# Fitting a minibinder to a coelacanth pyrin domain

A helical surface that mixes exposed hydrophobic side chains with charges and backbone polar groups poses a chemical problem. A binder must cover the oily parts while offering new hydrogen bonds to the polar groups it takes away from water. Here that surface belongs to pyrin domain-containing protein 1-like from Latimeria chalumnae, and a 92-residue minibinder meets it with strands and loops.

Target sequence: MDKPIKHILYNILSELTGSEPKTFKWMLQDLKVKDGYRNILKGELEEADKCDLTDLLISYYPGGYAAEVMKNVLDVINKKDLAAKLNEEVQRGVNTSSTAT

Starting binder sequence: SVLRVLERIGRKFKNEFGGEVEVPEVGGQYILLFRVYDEEDDEPIVRIMFIVLKNGKFLRAQIRLDKKLSKERKNRVRKLYKEAKNELKRLN

All structures and outcomes here are computed predictions, plausible but untested by experiment. Each trial makes one or more substitutions in the running best, which at first is the starting binder.

## Trial 1: E43Q and R64Y

What happens when binder loop residue E43 becomes glutamine and R64, on strand 4, becomes tyrosine?

Result: The pair is computed to be strongly unfavorable and is dropped. Binder R64 originally hydrogen-bonds to target N39 and the backbone of D30 and L31, and lies against K32. Binder E43 only grazes target R38 and L41. The variant has no reliable placement on the target. Losing arginine's richer contacts is the likelier cause, though the substitutions are not separated.

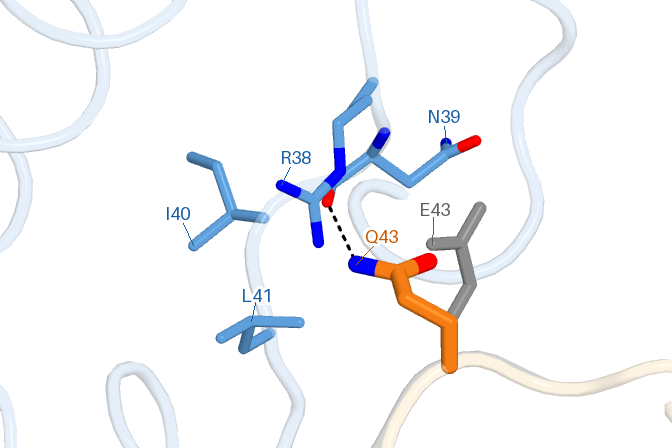
E43Q near target R38, N39, I40 and L41, with the old side chain gray, the new one orange and target residues blue. Dashes in these pictures mark polar contacts in a single prediction; the description keeps to bonds found in a majority of the models.

## Trial 2: G27L

How does leucine fare in place of the binder's loop residue G27?

Result: G27L is computed to be strongly unfavorable, so glycine stays. Its backbone hydrogen-bonds to target N78, whereas the leucine variant yields no dependable complex. Glycine needs little room and can adopt backbone angles that other residues resist, and either property could matter here.

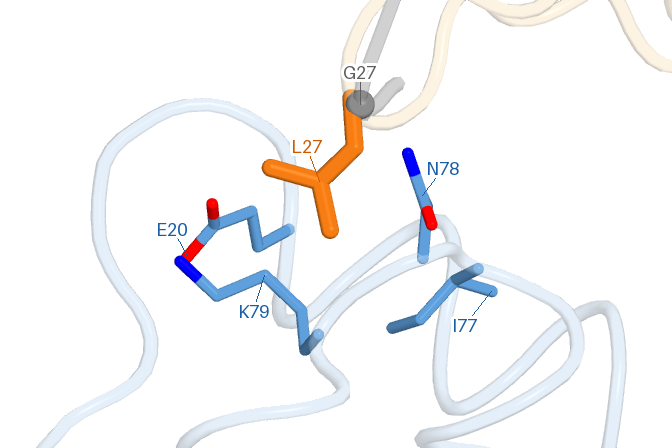
G27L laid onto the earlier design's pose, beside target E20, I77, N78 and K79.

## Trial 3: R64W

What does tryptophan do at binder position 64?

Result: R64W is computed to be highly unfavorable and is set aside. The variant cannot be placed with any certainty. Arginine's flexible side chain can donate hydrogen bonds in several directions, and a rigid indole probably cannot reproduce its links to target D30, L31 and N39.

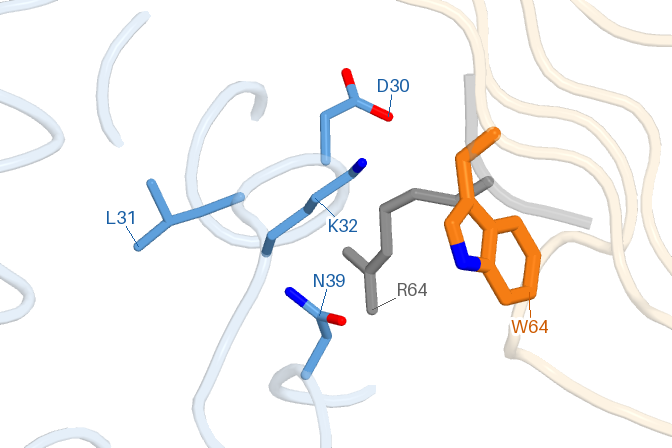
R64W with target D30, L31, K32 and N39.

## Trial 4: G27M

How does an unbranched methionine compare with glycine at binder position 27?

Result: G27M is computed to be strongly unfavorable, leaving the running best unchanged. No trustworthy arrangement emerges, so the fate of the bond to target N78 is unknown. The similar result with leucine suggests that the difficulty goes beyond branching.

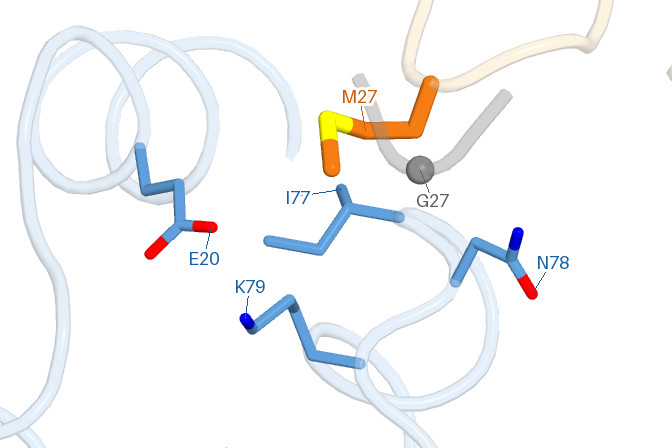
G27M beside target E20, I77, N78 and K79.

## Trial 5: D42W and E43D

What follows from putting tryptophan at binder loop position 42 and shortening the neighbouring acid?

Result: Together, D42W and E43D are computed to be unfavorable, and neither is kept. Binder D42 rests against target L41 and K42 and hydrogen-bonds to the G43 backbone. Tryptophan loses that bond and only skims those side chains, while binder D43 settles against target L41. That added contact may be too little compensation.

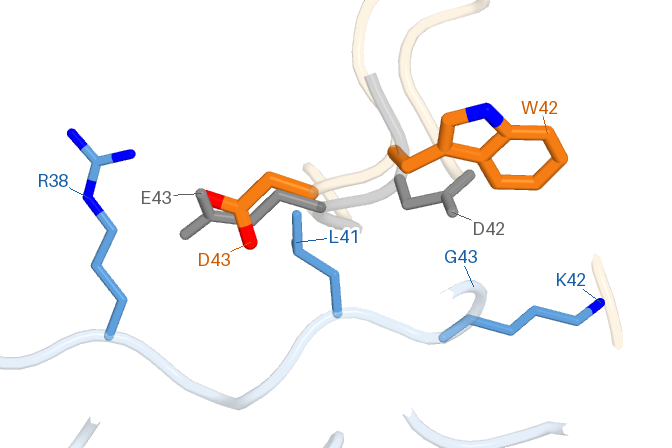
D42W and E43D with target R38, L41, K42 and G43.

## Trial 6: E20D, G27L and R35Q

What if the binder takes a shorter acid on strand 1, leucine at loop position 27 and glutamine on strand 2?

Result: The combination is computed to be very unfavorable and is discarded. In the running best, binder E20 and R35 form salt bridges with target K42 and D30 respectively, and R35 also bonds to the target's W26 backbone. The variant has no credible docked position. G27L alone has that effect, so the other substitutions cannot be judged.

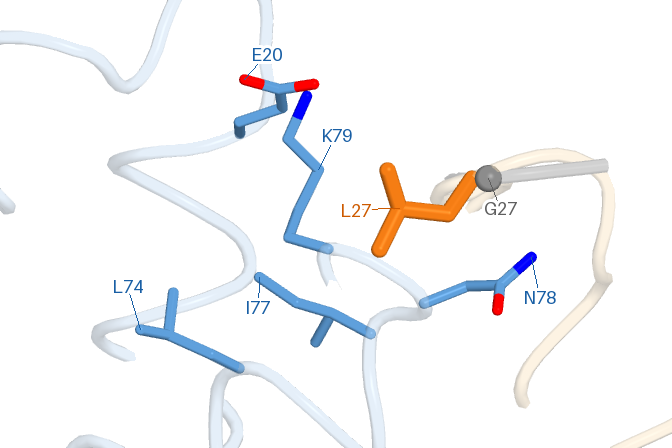
G27L laid onto the earlier design's pose, near target E20, L74, I77, N78 and K79.

## Trial 7: R47N

How does a short, neutral asparagine serve in place of R47 on the binder's strand 3?

Result: R47N is computed to be unfavorable, so arginine remains. Both residues hydrogen-bond to the backbone of target Q29, and asparagine trades packing against target D30 for a hydrogen bond to it. However, binder R64 loses its bond to the target's D30 backbone and its contact with K32. The cost may lie in disturbing this neighbour.

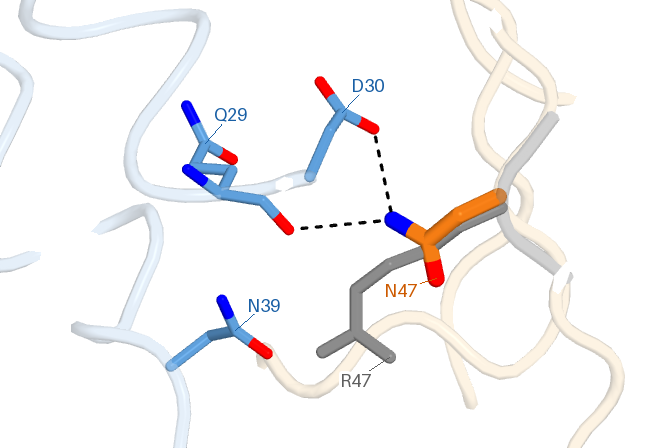
R47N with target Q29, D30 and N39.

## Trial 8: L33M

What comes of exchanging leucine for methionine at position 33, on the binder's strand 2?

Result: L33M is computed to be favorable and enters the running best. Leucine touches target W26, M27 and D30, while methionine keeps only W26 and M27. Its flexible, sulfur-containing chain may fit these hydrophobic partners better without crowding the charged aspartate.

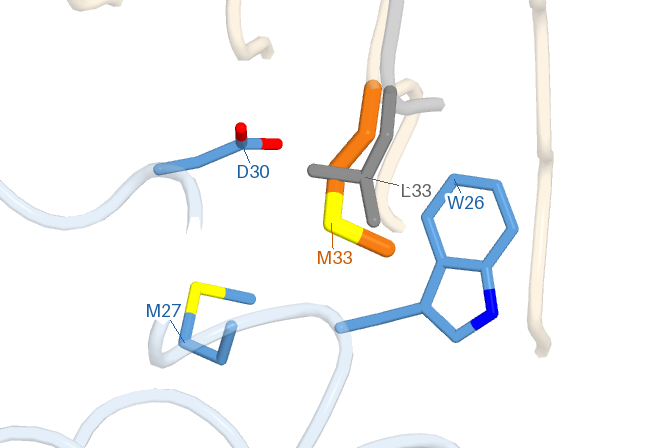
L33M with target W26, M27 and D30.

## Trial 9: R64W

With M33 in the binder, how does tryptophan fare at position 64?

Result: R64W is again computed to be strongly unfavorable and is not adopted. Tryptophan makes no lasting contact where arginine engages target D30, L31, K32 and N39. Hydrogen bonds appear from the binder's E25 backbone to target S19 and from binder R47 to target N39, but apparently do not make up the loss.

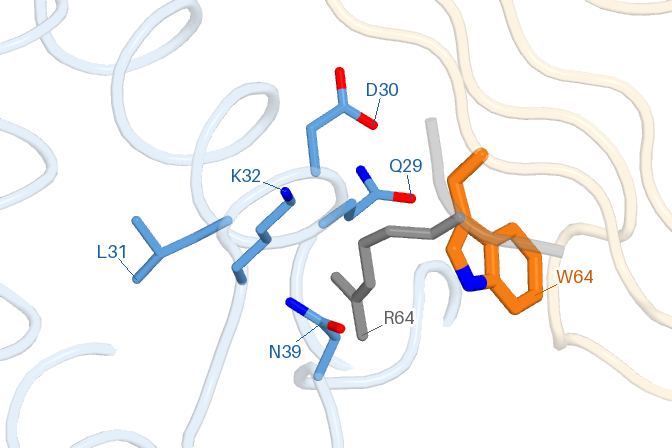
R64W beside target Q29, D30, L31, K32 and N39.

## Trial 10: D42E, R60F and R64W

What happens when the binder's loop acid D42 is lengthened and strand 4 residues R60 and R64 become aromatic?

Result: This set is computed to be highly unfavorable, and the running best stands. Beforehand, binder D42 bonds to the target's G43 backbone and binder R60 just brushes target L31 and V76. Afterwards, the complex is too uncertain to interpret. R64W could account for the outcome by itself.

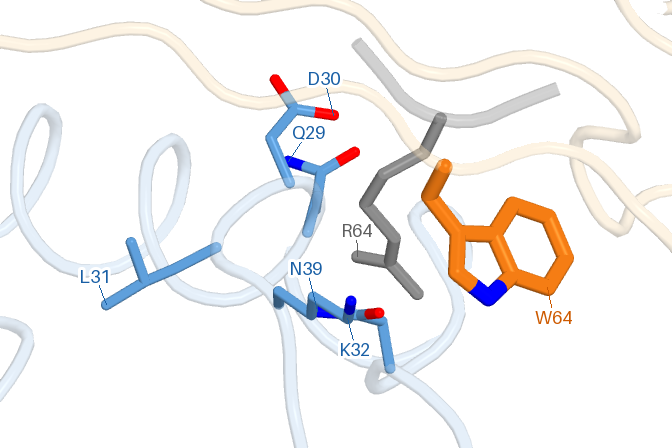
R64W, from the combined variant, with target Q29, D30, L31, K32 and N39.

## Trial 11: I51T

What is the effect of a smaller, polar threonine at position 51 on the binder's strand 3?

Result: I51T is computed to be unfavorable and is left out. Isoleucine's faint contact with target V76 disappears, and binder M49 now meets that valine. Binder Q62 also loses its hydrogen bond to the target's D30 backbone. These small shifts do not establish a cause.

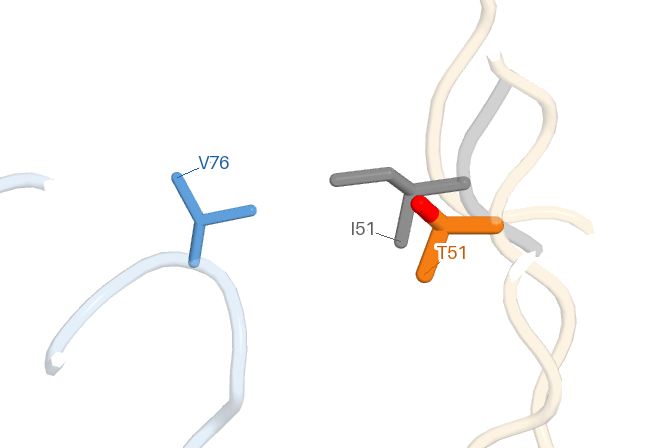
I51T near target V76.

## Trial 12: E22L, I51T and F58L

How does the binder respond when I51T comes with leucines at strand 1 position 22 and loop position 58?

Result: The trio is computed to be favorable, and all three substitutions join the running best. Binder E22 lies against target W26, and leucine there also reaches target K22, plausibly suiting both the indole and the lysine's hydrocarbon stem. Binder T51 has no persistent target contact, nor does position 58 before or after.

Binder V26 gains contact with target E20, although binder Q29, Q62 and R64 lose hydrogen bonds to target V76, D30 and N39 respectively. E22L is a tempting explanation for the gain, but its effect is not separated from the others.

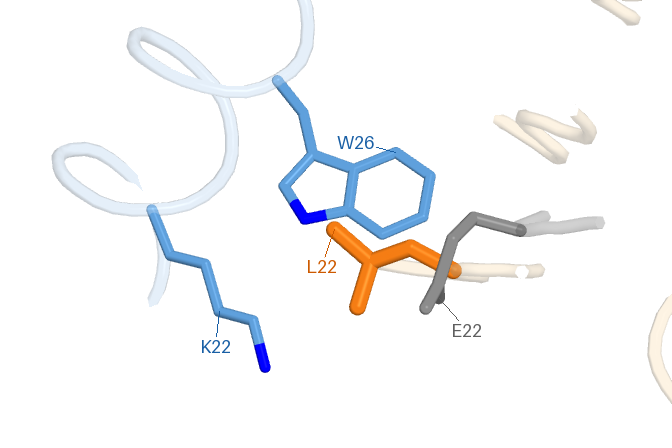
E22L with target K22 and W26.

## Trial 13: G27Q

What does a polar glutamine do at binder loop position 27?

Result: G27Q is computed to be strongly unfavorable, and glycine is retained. The backbone bond to target N78 survives, but binder V26 shifts from target E20 to K79, and binder R64 loses contact with target K32. Since leucine, methionine and glutamine all fare badly, the loop probably depends on glycine's size or backbone freedom.

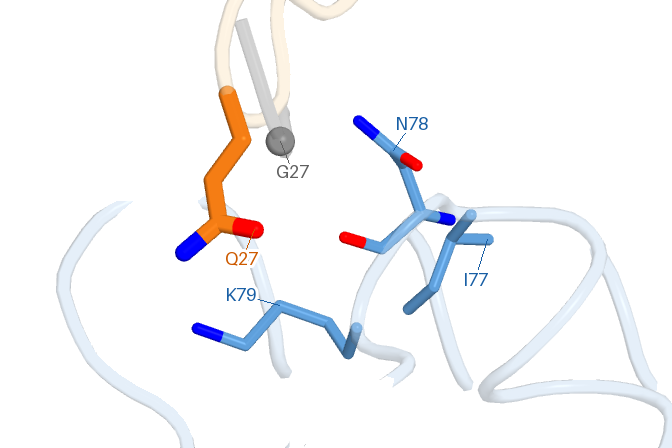
G27Q beside target I77, N78 and K79.

## Trial 14: L59R and R60F

What if adjacent positions 59 and 60 on the binder's strand 4 become arginine and phenylalanine?

Result: L59R with R60F is computed to be favorable, and both are carried forward. Binder L59 has no stable target contact, whereas R59 hydrogen-bonds to target N78 and the backbone of D75 and V76, despite the nearby positive charge of target K80. Binder R60 scarcely reaches target V76, while F60 nestles against both L31 and V76. Binder Q29 also regains its bond to the target's V76 backbone.

Arginine plausibly suits the exposed carbonyls at a helix end, and phenylalanine the adjoining hydrophobic patch. Their individual contributions are unknown.

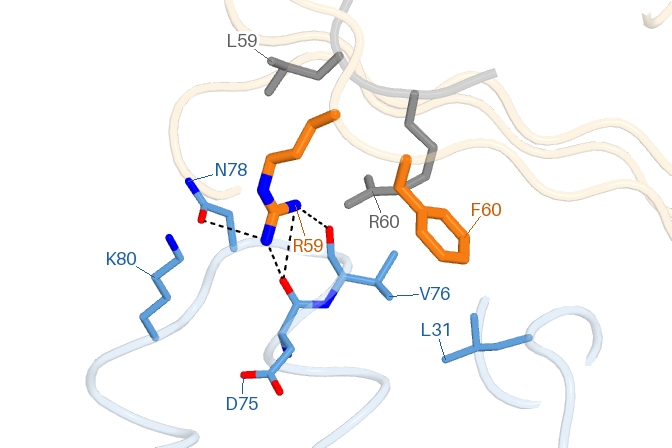
L59R and R60F with target L31, D75, V76, N78 and K80.

## Trial 15: R64W

With R59 and F60 on the same binder strand, what does tryptophan do at position 64?

Result: Here R64W is computed to be unfavorable, so arginine stays. Tryptophan lies against target L31, K32 and N39 but supplies none of arginine's hydrogen bonds. The salt bridge from binder E20 to target K42 is lost too. Covering this site seems a poor replacement for satisfying its polar groups.

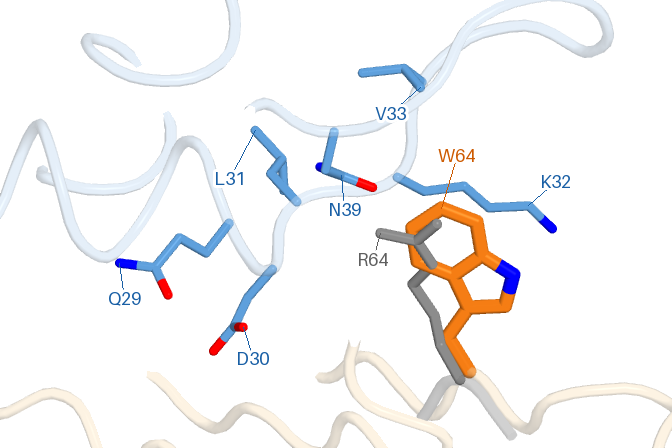
R64W among target Q29, D30, L31, K32, V33 and N39.

## Trial 16: M49F

How does phenylalanine compare with methionine at position 49 on the binder's strand 3?

Result: M49F is computed to be very unfavorable and is rejected. Methionine fits against target M27, D30 and L31, while the variant has no reliable placement. A broad, rigid ring may not fit a space that a flexible chain can follow.

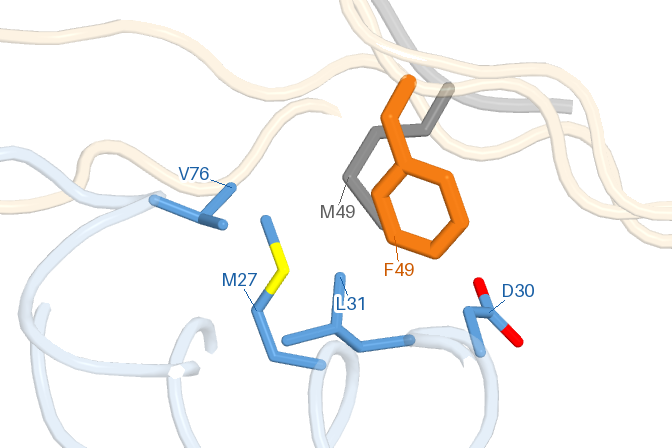
M49F laid onto the earlier design's pose, with target M27, D30, L31 and V76.

## What does this target want from a binder?

The overall best design comes from trial 14 and carries E22L, L33M, I51T, F58L, L59R and R60F. It is computed to be far more favorable than the start, and its interface is predicted with confidence.

Final binder sequence: SVLRVLERIGRKFKNEFGGEVLVPEVGGQYILMFRVYDEEDDEPIVRIMFTVLKNGKLRFAQIRLDKKLSKERKNRVRKLYKEAKNELKRLN

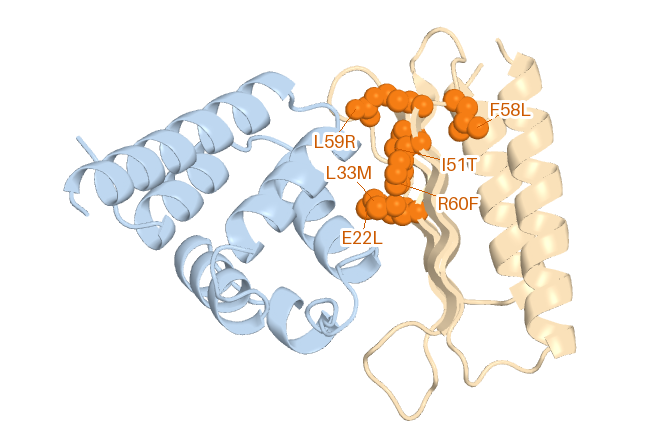
The whole final complex, with the target pale blue, the binder pale orange and side chains that differ from the start as orange spheres.

The predictions favor a hydrophobic centre built on flexible side chains, with binder M33 against target W26 and M27, and binder M49 against target M27 and L31. Binder L22 and F60 extend the cover over target W26, L31 and V76, though each is supported only as part of a combination.

Around that centre, they favor hydrogen bonds to the target's backbone. Binder R35, R47, Q62 and R64 serve the target stretch from W26 to K32, while binder Q29 and R59 serve the helix end around target V76. Binder acids E20, D42 and E43 meet target R38, K42 and G43. Among these polar positions, single substitutions support arginine at 47 and 64, and the rest are inferred from contacts or combined changes.

The predictions also favor keeping glycine at binder position 27, and avoiding aromatic rings at 64, phenylalanine at 49 and asparagine at 47. Hydrophobic bulk appears useful only where it has room and leaves the polar network largely intact.